User: The target is a nucleotide-binding protein, or perhaps one domain of it, and the site sets a mixed chemical problem. Greasy aromatic and aliphatic side chains lie exposed on its helices, with lysines, arginines, a glutamate and polar loops around them. A binder must cover the grease without leaving charges badly matched. The binder is a minibinder of 75 residues.
Target sequence: MLEELKLFGPSSKAGKVQKTDVKLSKQIFLVHGHDDAMKQAVARTLEKIGLEPIILHEKPSEGRTIIEKFTDYSEVSFAVVLLSPDDIAYPKDRSPKDAMLRARQNVIFELGFFIGKLGRNRVLVLYQEEENFEMPSDYSGVLYTPYDSSGRWQFDLIKELKACGYDVDANKLL
Starting binder sequence: NRRERSRREFLRIAERFLGYLARMNGSDVDEQAEYLEAVLEFFLKFEGLSEEVRRRAESILRRVREFLRRRRAAQ

A model of the two together, with the target as the first chain:
């Protein structure tokens, strides 16, 4: 990863970027649930490092929106997926008193779609840790990073973006 | 190859999503199943799908459509 950045950097501008690298759009897909604060914080971070978040709403009635967004933003090569415990649900054979916090299932489905379309190395998952929050299974090659007040997720985001060839600088977050 | 592996992973997630919808009593289950249907239809238009991936996607799509049909009949 760091060696690819070295090779991509000073001496390889013509060689590595030419035939095999599509010019990277500064637009980034952002998939989110109902946690507006998380969405806004991540969108702001993307903007601070010179990128443009393209918001993909998680509501089921917007299923054609993901299809339309891929049609309209065909050059976008990276997605950030936000997992938050926004839903309360219960099994059919139980009552509402047995409700559990759940991962946003259409967001988890969209995660899988982006993995299938973009490749696992171009997807970053940010998740909130909560008691009773059901997380998806760990998928090989996808980075799952806790979203917390420490801000470590910002540096993991930059690291993954650099590994994909994005020209981003962690100093812009200071 | 890596694209093939990533596509199989998506289909695994799609199957889990359908299974979740079948076990849950949420107010948006029909909309989520319709969304799953639409995205699987779009997925099947991808270039270069292997026969295995195509057949699996078609199988999941049939199951989603049957799920929706059963729910509409029960309403």
């Amino acid at each position: 990863m760091l060696e690819e950045l070295k090779l991509f950097g000073p001496s390889s501008k013509a060689g590595k970027v030419q035939k095999t690298d599509v010019k990277l759009s500064k637009q980034i897909f952002l998939v989110h649930g109902h946690d507006d604060a998380m969405k806004q914080a991540v969108a702001r971070t993307l903007e601070k490092i010179g990128l443009e978040p393209i918001i993909l709403h998680e509501k089921p009635s917007e299923g054609r929106t993901i299809i339309e967004k891929f049609t309209d933003y065909s050059e976008v090569s990276f997605a950030v997926v936000l997992l938050s415990p926004d839903d309360i649900a219960y099994p059919k054979d139980r009552s509402p008193k047995d409700a559990m916090l759940r991962a946003r299932q259409n967001v988890i489905f969209e995660l899988g779609f982006f993995i299938g379309k973009l490749g696992r190395n171009r997807v970053l998952v940010l998740y909130q840790e909560e008691e009773n929050f059901e997380m998806p299974s760990d998928y090989s090659g996808v980075l799952y990073t806790p979203y917390d007040s420490s801000g470590r997720w910002q540096f993991d985001l930059i690291k993954e973006l650099k590994a994909c060839g994005y020209d981003v600088d962690a100093n812009k977050l200071l | 190859n890596r694209r093939e592996r990533s596509r199989r992973e998506f289909l695994r997630i799609a199957e889990r999503f359908l299974g979740y919808l079948a076990r849950m009593n949420g107010s948006d289950v029909d909309e989520q199943a319709e969304y799953l249907e639409a995205v699987l239809e779009f997925f099947l238009k991808f270039e270069g799908l292997s026969e295995e991936v195509r057949r699996r996607a078609e199988s999941i799509l049939r199951r989603v459509r049957e799920f929706l049909r059963r729910r509409r009949a029960a309403q």
How do the two meet, and how far can I trust the picture?

Expert: The binder lays two helices on the site. From helix 1, binder Phe10, Ala14 and Phe17 reach target Phe109; from helix 2, binder Tyr35, Leu36 and Val39 do too. Binder Phe42 and Phe46 extend the greasy contact to target Phe113. Structures and binding effects alike are computed, the latter from how a structure prediction model judges the interface; nothing is measured, and real binding is unknown. The baseline is the best design so far, and a candidate replaces it only if it is predicted to bind better.

User: The first candidate has one edit, Phe17Leu, in helix 1. Binder Phe17 packs against target Gln105, Asn106 and Phe109. What happens to binding?

Expert: It likely goes down, so the baseline keeps Phe17. The model does not place Leu17 with confidence, so there are no new contacts to read. A plausible reason is that leucine is smaller and lacks the flat aromatic ring that covers this mix of greasy and polar neighbours.

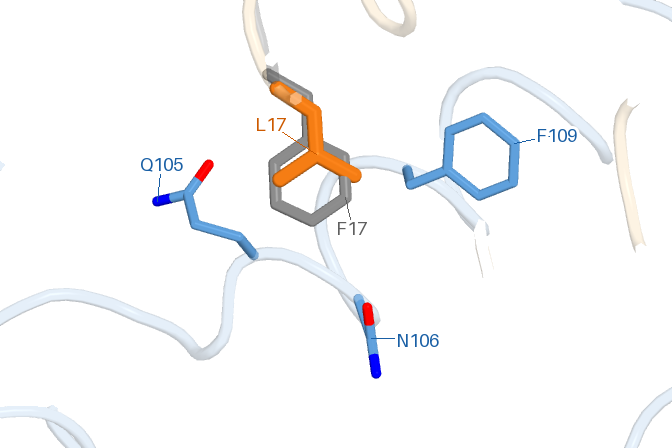
Phe17Leu beside target Gln105, Asn106 and Phe109, with the old side chain gray, the new one orange and the target's residues blue. In every panel, a dashed line is a polar contact in that particular model; a bond that most other predictions lack is treated as absent in the text.

User: Next come four edits together: Ile13Phe, Asn25Met, Glu31Met and Val39Trp. Binder Ile13 in helix 1 touches target Ile108, Gly112 and Tyr139. Asn25, in the loop between helices, has no steady contact. In helix 2, Glu31 only grazes target Pro60 and Ser61, while Val39 packs on target Phe109 and Phe113. Is this a worse binder than the baseline?

Expert: Yes, it is predicted to bind worse, and the baseline stands. None of the four new side chains has a reliable position. Phenylalanine and tryptophan are bulkier than the residues they replace, so crowding may contribute, but nothing here separates one edit from another.

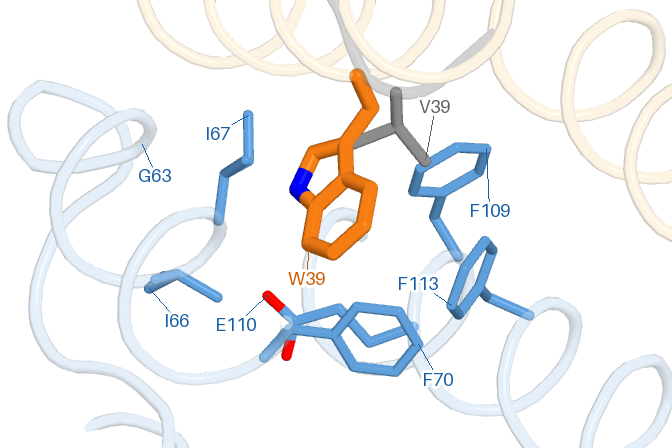
Val39Trp near target Ile66, Ile67, Phe70, Phe109 and Phe113.

User: Take Glu31Ser alone. Binder Glu31 sits early in helix 2, with only a light touch on target Pro60 and Ser61. Summarise the binding consequence.

Expert: Unaltered binding, by prediction. Ser31 still brushes target Pro60. Probably the glutamate was doing too little here for its loss to matter. With no gain, the baseline retains Glu31.

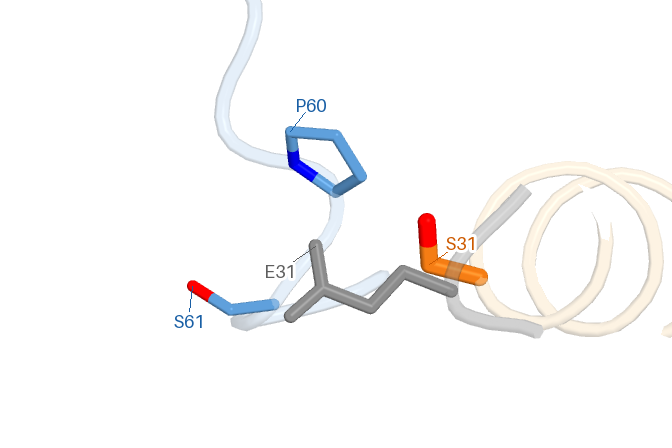
Glu31Ser beside target Pro60 and Ser61.

User: Say we engineer Arg2Asn, Phe10Ser, Tyr20Phe and Gln32Met into the baseline. Binder Arg2 grazes target Arg120; Phe10 packs on target Phe109, Gly112 and Phe113; Tyr20 lies on target Gln105. Those three are in helix 1, while Gln32, in helix 2, rests on target Pro60. Gain, loss, or no real change?

Expert: A predicted loss, so none of these edits is kept. The new side chains cannot be placed with confidence. Phe10Ser puts a small polar group where an aromatic ring met two target phenylalanines, which is a likely contributor, though the other three edits could share the blame.

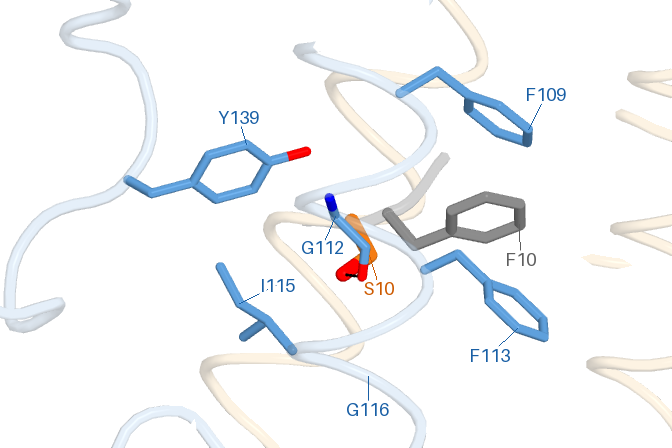
Phe10Ser facing target Phe109, Gly112 and Phe113.

User: Now Ser6Thr with Leu36Thr. Binder Ser6, in helix 1, packs on target Ile115; binder Leu36, in helix 2, packs on target Phe109. My English may fail me, but is the binding to the target going down?

Expert: Yes, it is expected to go down, and the baseline is unchanged. Neither threonine settles into a trustworthy pose. Leu36Thr swaps a greasy side chain for a more polar one against target Phe109, which may hurt, but the pair was not split.

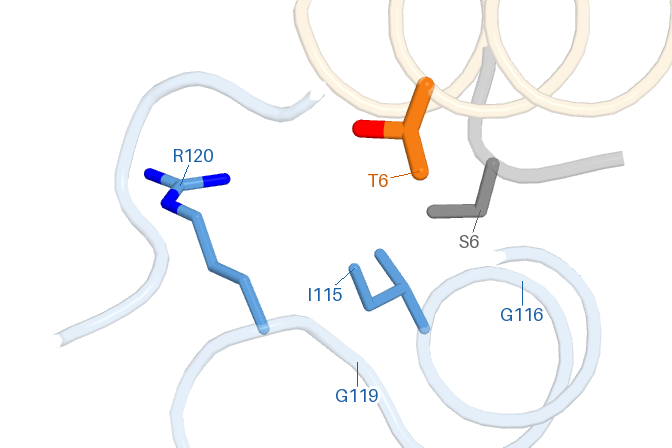
Ser6Thr near target Ile115, Gly116, Gly119 and Arg120.

User: The next candidate carries Arg7His, Phe10Glu, Gln32Glu and Leu36Met. Binder Arg7 barely reaches target Gly116. Phe10 covers target Phe109, Gly112 and Phe113, Gln32 rests on target Pro60, and Leu36 meets target Phe109. What happens to binding?

Expert: It likely falls, and all four edits are dropped. The model is unsure where the new side chains go. A negative charge at position 10, facing target phenylalanines, is the easiest suspect, since burying charge against grease is costly. The group still cannot show what Gln32Glu or Leu36Met does by itself.

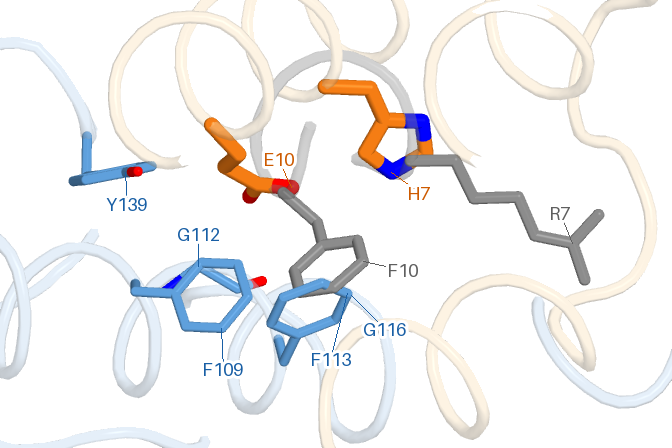
Phe10Glu and Arg7His near target Phe109, Gly112, Phe113 and Gly116.

User: Four more edits: Ser6His, Ile13Ser, Leu36Met and Glu47Pro. Binder Ser6 touches target Ile115; Ile13 packs on target Ile108, Gly112 and Tyr139; Leu36 packs on target Phe109; and Glu47, in the loop after helix 2, has no steady contact. Is this a worse binder than the baseline?

Expert: No, it is predicted to bind better, so all four edits are carried forward. His6 keeps target Ile115, adds Gly119 and Arg120, and hydrogen-bonds to the backbone of Arg120. Ser13 gives up some greasy contact but hydrogen-bonds to target Tyr139. Met36 still packs on target Phe109, and Pro47 touches nothing steadily. Elsewhere, binder Arg3 and Arg7 gain hydrogen bonds to the backbone of target Lys117 and Gly116, and binder Glu9 gains one to target Ser140. The added polar contacts are a reasonable explanation, but credit belongs to the group.

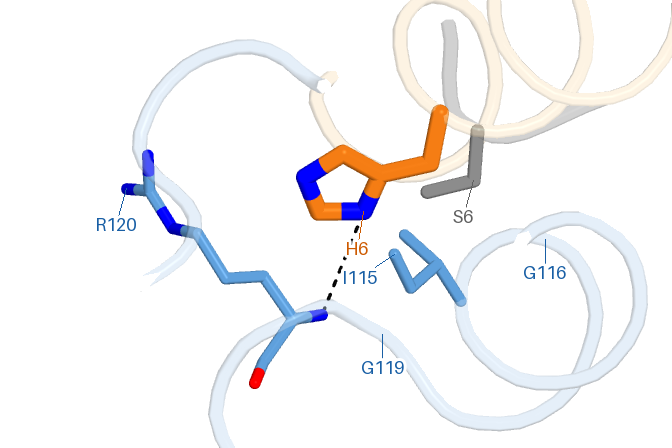
Ser6His beside target Ile115, Gly116, Gly119 and Arg120.

User: On that new baseline, try Ala14Gly. Binder Ala14 is in helix 1 and packs on target Phe109. Summarise the binding consequence.

Expert: Reduced binding, by prediction; Ala14 stays. Gly14 has no dependable placement. Glycine lacks the methyl group that meets target Phe109 and also makes a helix more flexible, so either effect could be behind the drop.

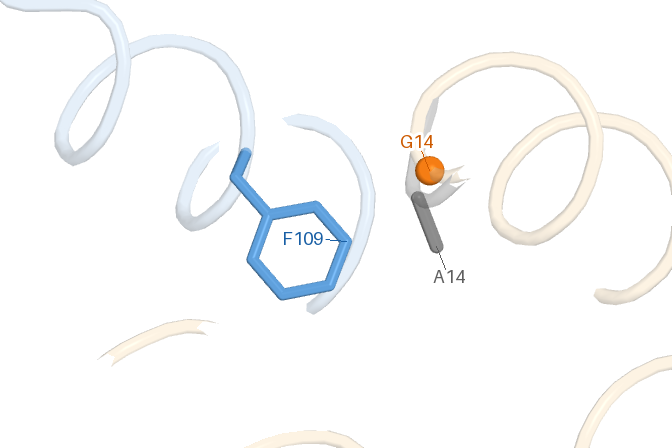
Ala14Gly against target Phe109.

User: Say we engineer Gln32Glu alone. In the current baseline, binder Gln32 makes only faint contact with target Arg104 and Asn106. Gain, loss, or no real change?

Expert: A large predicted gain, and Glu32 joins the baseline. It now packs on target Pro60, while binder Tyr35 also reaches target His57. Binder Arg2 comes near target Arg120, a pairing of like charges that would not be expected to help. Perhaps a negative charge suits the basic surroundings of target Lys59 and Arg104, although no direct salt bridge from Glu32 appears. The same edit sat in an earlier losing group, whose loss therefore need not have come from it.

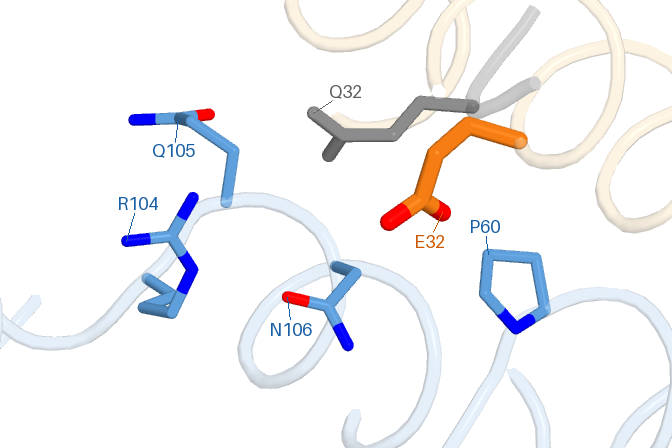
Gln32Glu near target Pro60, Arg104, Gln105 and Asn106.

User: Met24Arg and Phe43Met come together. Binder Met24, in the loop between helices, has no steady contact. Binder Phe43, near the end of helix 2, packs on target Phe113. Sorry if I ask this badly: is the binding going down?

Expert: No, it is predicted to go up instead, and both edits enter the baseline. The direct contacts do not explain why: Arg24 sits near target Arg104, like charge by like charge, and Met43 loses the steady contact with Phe113. The improvements lie elsewhere. Binder Glu31 forms a salt bridge with target Lys59, Glu32 packs on target Asn106, and Tyr35 adds target Phe70. Which edit matters more is unresolved.

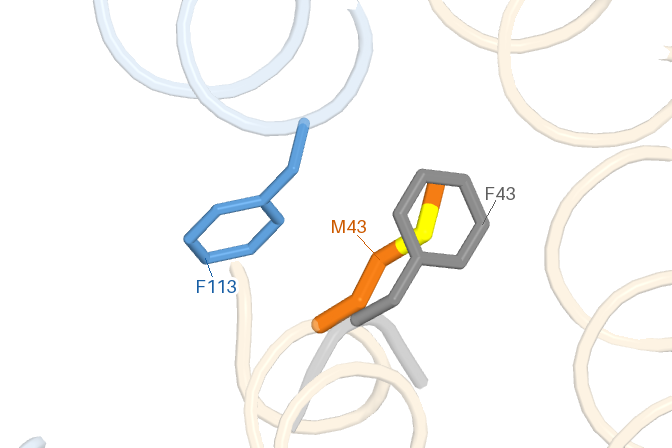
Phe43Met beside target Phe113.

User: Now Asp28Ser, Glu32His, Glu34Asp and Met43His, all in helix 2. Binder Asp28 has a salt bridge with target Arg104. Glu32 hydrogen-bonds to target His57 and packs on Asn106, Glu34 grazes target Ile66, and Met43 has no steady contact. What happens to binding?

Expert: It likely drops a long way, so the baseline holds. No new side chain is confidently posed. Removing the acid at position 28 would leave target Arg104 without that charged partner, a probable part of the loss, but the edits were not tested apart.

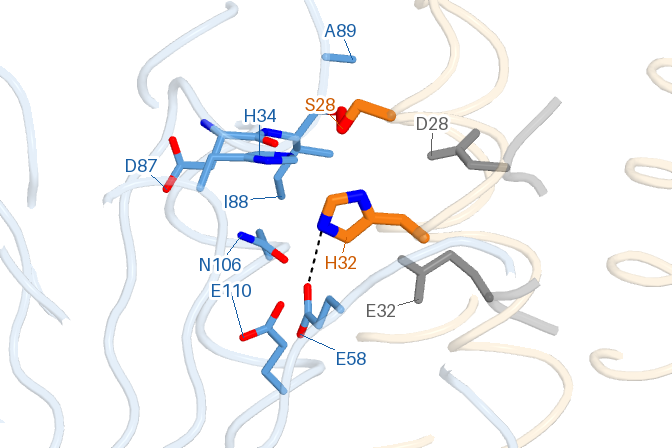
Glu32His and Asp28Ser near target Glu58, Asp87, Asn106 and Glu110.

User: Another group: Arg2Glu, His6Ser, Phe17His and Tyr35Arg. Binder Arg2 lies near target Arg120, and His6 packs on target Ile115 and Arg120. Phe17 covers target Gln105, Asn106 and Phe109. Tyr35, in the middle of helix 2, packs on target Leu56, His57, Ile66, Phe70, Phe109 and Glu110, and hydrogen-bonds to Glu110. Is this a worse binder than the baseline?

Expert: Yes, much worse by prediction, and nothing is carried over. Some new contacts look attractive: Glu2 forms a salt bridge with target Arg120, Ser6 hydrogen-bonds to that same arginine, and Arg35 forms a salt bridge with target Glu110. But Arg35 no longer packs on target Phe70 or Phe109, His17 loses Asn106, and binder Glu31 loses its salt bridge with target Lys59. The new charge pairs probably do not repay the lost packing, though this group cannot say which edit costs most.

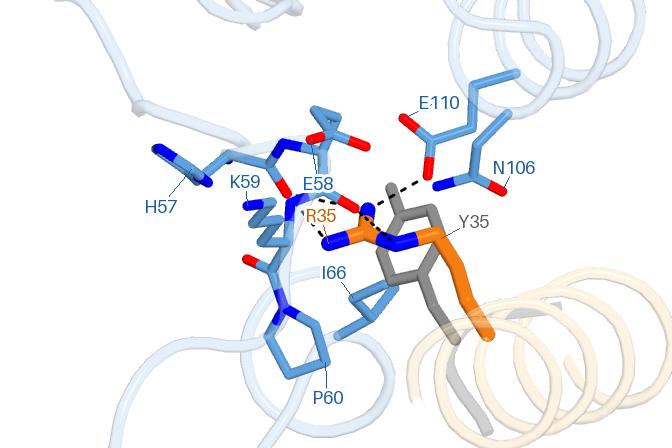
Tyr35Arg near target His57, Glu58, Ile66, Asn106 and Glu110.

User: Next, Glu9His, Glu31Asp, Glu32Arg and Phe42Gln. Binder Glu9 packs on target Tyr139 and Ser140 and hydrogen-bonds to Ser140. Glu31 pairs with target Lys59, Glu32 hydrogen-bonds to target His57 and packs on Asn106, and Phe42 packs on target Ile67, Phe70, Phe113 and Lys117. Summarise the binding consequence.

Expert: Strongly reduced binding, as modelled; the baseline remains. His9 turns to target Asp138 and loses Ser140. Asp31 only skims target Pro60, without the salt bridge to Lys59, and Arg32 barely meets Asn106. Gln42 keeps Phe113 alone. Lost charge pairing and lost greasy cover may both contribute, in shares the group cannot reveal.

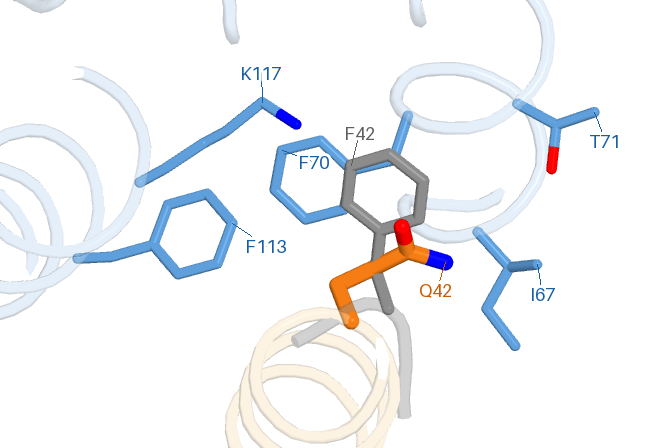
Phe42Gln beside target Ile67, Phe70, Phe113 and Lys117.

User: Say we engineer Arg7Val and Tyr35Trp. Binder Arg7 packs on target Gly116 and hydrogen-bonds to its backbone. Tyr35 has the broad packing already described and its hydrogen bond to target Glu110. Gain, loss, or no real change?

Expert: A large predicted loss, so Arg7 and Tyr35 both stay. The model commits to no position for Val7 or Trp35. Valine's side chain cannot hydrogen-bond, and tryptophan is bulkier than tyrosine and has no hydroxyl. Either change could hurt, and the pair leaves them tangled.

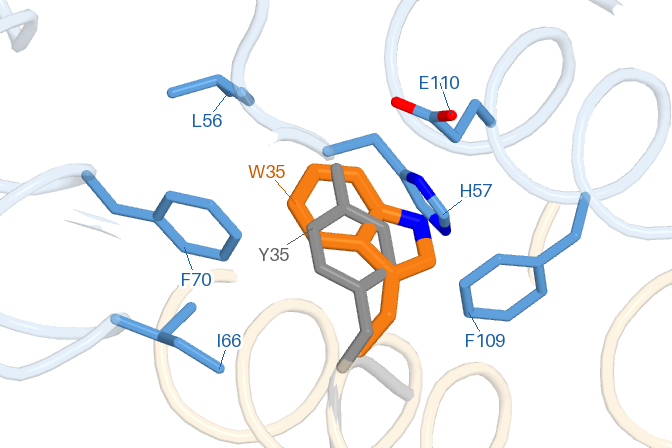
Tyr35Trp, laid onto the earlier design's pose, near target Leu56, His57, Ile66, Phe70, Phe109 and Glu110.

User: Then take Tyr35Arg by itself, so the same broad packing and the hydrogen bond to target Glu110 are at stake. Forgive my wording: is the binding going down?

Expert: Yes, steeply, by prediction, and this time the edit stands alone. The baseline keeps Tyr35. Arg35 makes a salt bridge with target Glu110 and a hydrogen bond to the backbone of target His32, yet its packing shrinks to target His57 and Asn106. The whole pose shifts, and binder Arg7 loses its hydrogen bond to target Gly116. Most likely, one charge pair cannot replace an aromatic ring among greasy neighbours.

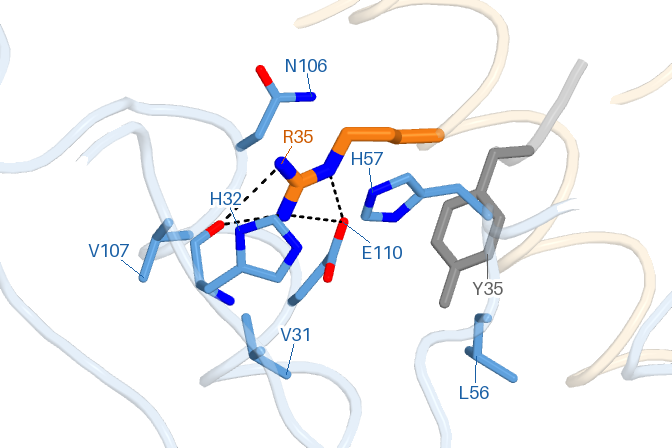
Tyr35Arg near target His32, Leu56, His57, Asn106 and Glu110.

User: And Tyr35Leu, greasy but not aromatic, in place of the same tyrosine? What happens to binding?

Expert: It likely goes down sharply, and the baseline is again unchanged. Leu35 has no confident pose. Leucine is greasy, but it has neither the ring nor the hydroxyl that tyrosine offers to target Glu110, so grease alone is apparently not enough.

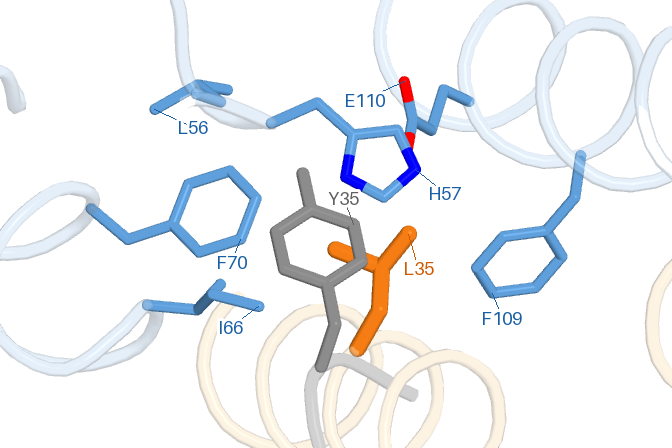
Tyr35Leu near target Leu56, His57, Ile66, Phe70, Phe109 and Glu110.

User: Which design is best overall, and what does it carry?

Expert: The best is the baseline that gained Met24Arg and Phe43Met. Relative to the start it also carries Ser6His, Ile13Ser, Gln32Glu, Leu36Met and Glu47Pro, and it is predicted to bind far better than the start.
Final binder sequence: NRRERHRREFLRSAERFLGYLARRNGSDVDEEAEYMEAVLEFMLKFPGLSEEVRRRAESILRRVREFLRRRRAAQ

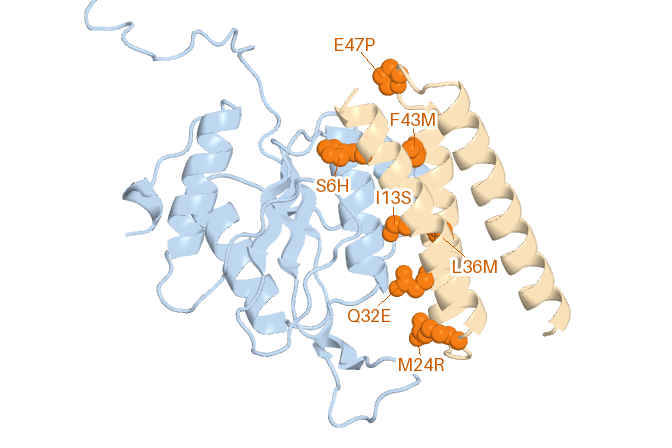
The whole final complex, with the target pale blue, the binder pale orange and the side chains that differ from the start shown as orange spheres.

User: So what does this target want from a binder?

Expert: The predictions favor an aromatic, greasy core with well-matched polar contacts around it. Binder position 35 is the clearest case: it wants tyrosine, with both ring and hydroxyl. Arginine and leucine each fail there alone; tryptophan fails too, but alongside the loss of Arg7. Position 17 favors phenylalanine over leucine, and position 14 favors alanine over glycine, each from a single edit. Keeping phenylalanine at 10 and 42 also looks wise, though their replacements were tested only in groups.

Around the core, acids suit the side facing target Lys59 and Arg104. Glu32 has the best support, as a large gain on its own; Asp28 and Glu31 rest on their salt bridges and on mixed losing groups. Serine at 31 was neutral in the starting design, before that salt bridge appeared. On helix 1, Arg3, Arg7 and Glu9 offer hydrogen bonds to the target's loops and helix end. His6 and Ser13 arrived in a winning group, so their separate value is open, as is that of Met36, which appeared in both a losing group and a winning one.

What to avoid, on these predictions, is trading the tyrosine at 35 for a charge, even one that finds a partner, and putting polar or charged groups against target Phe109 and Phe113, though that second warning rests on grouped edits.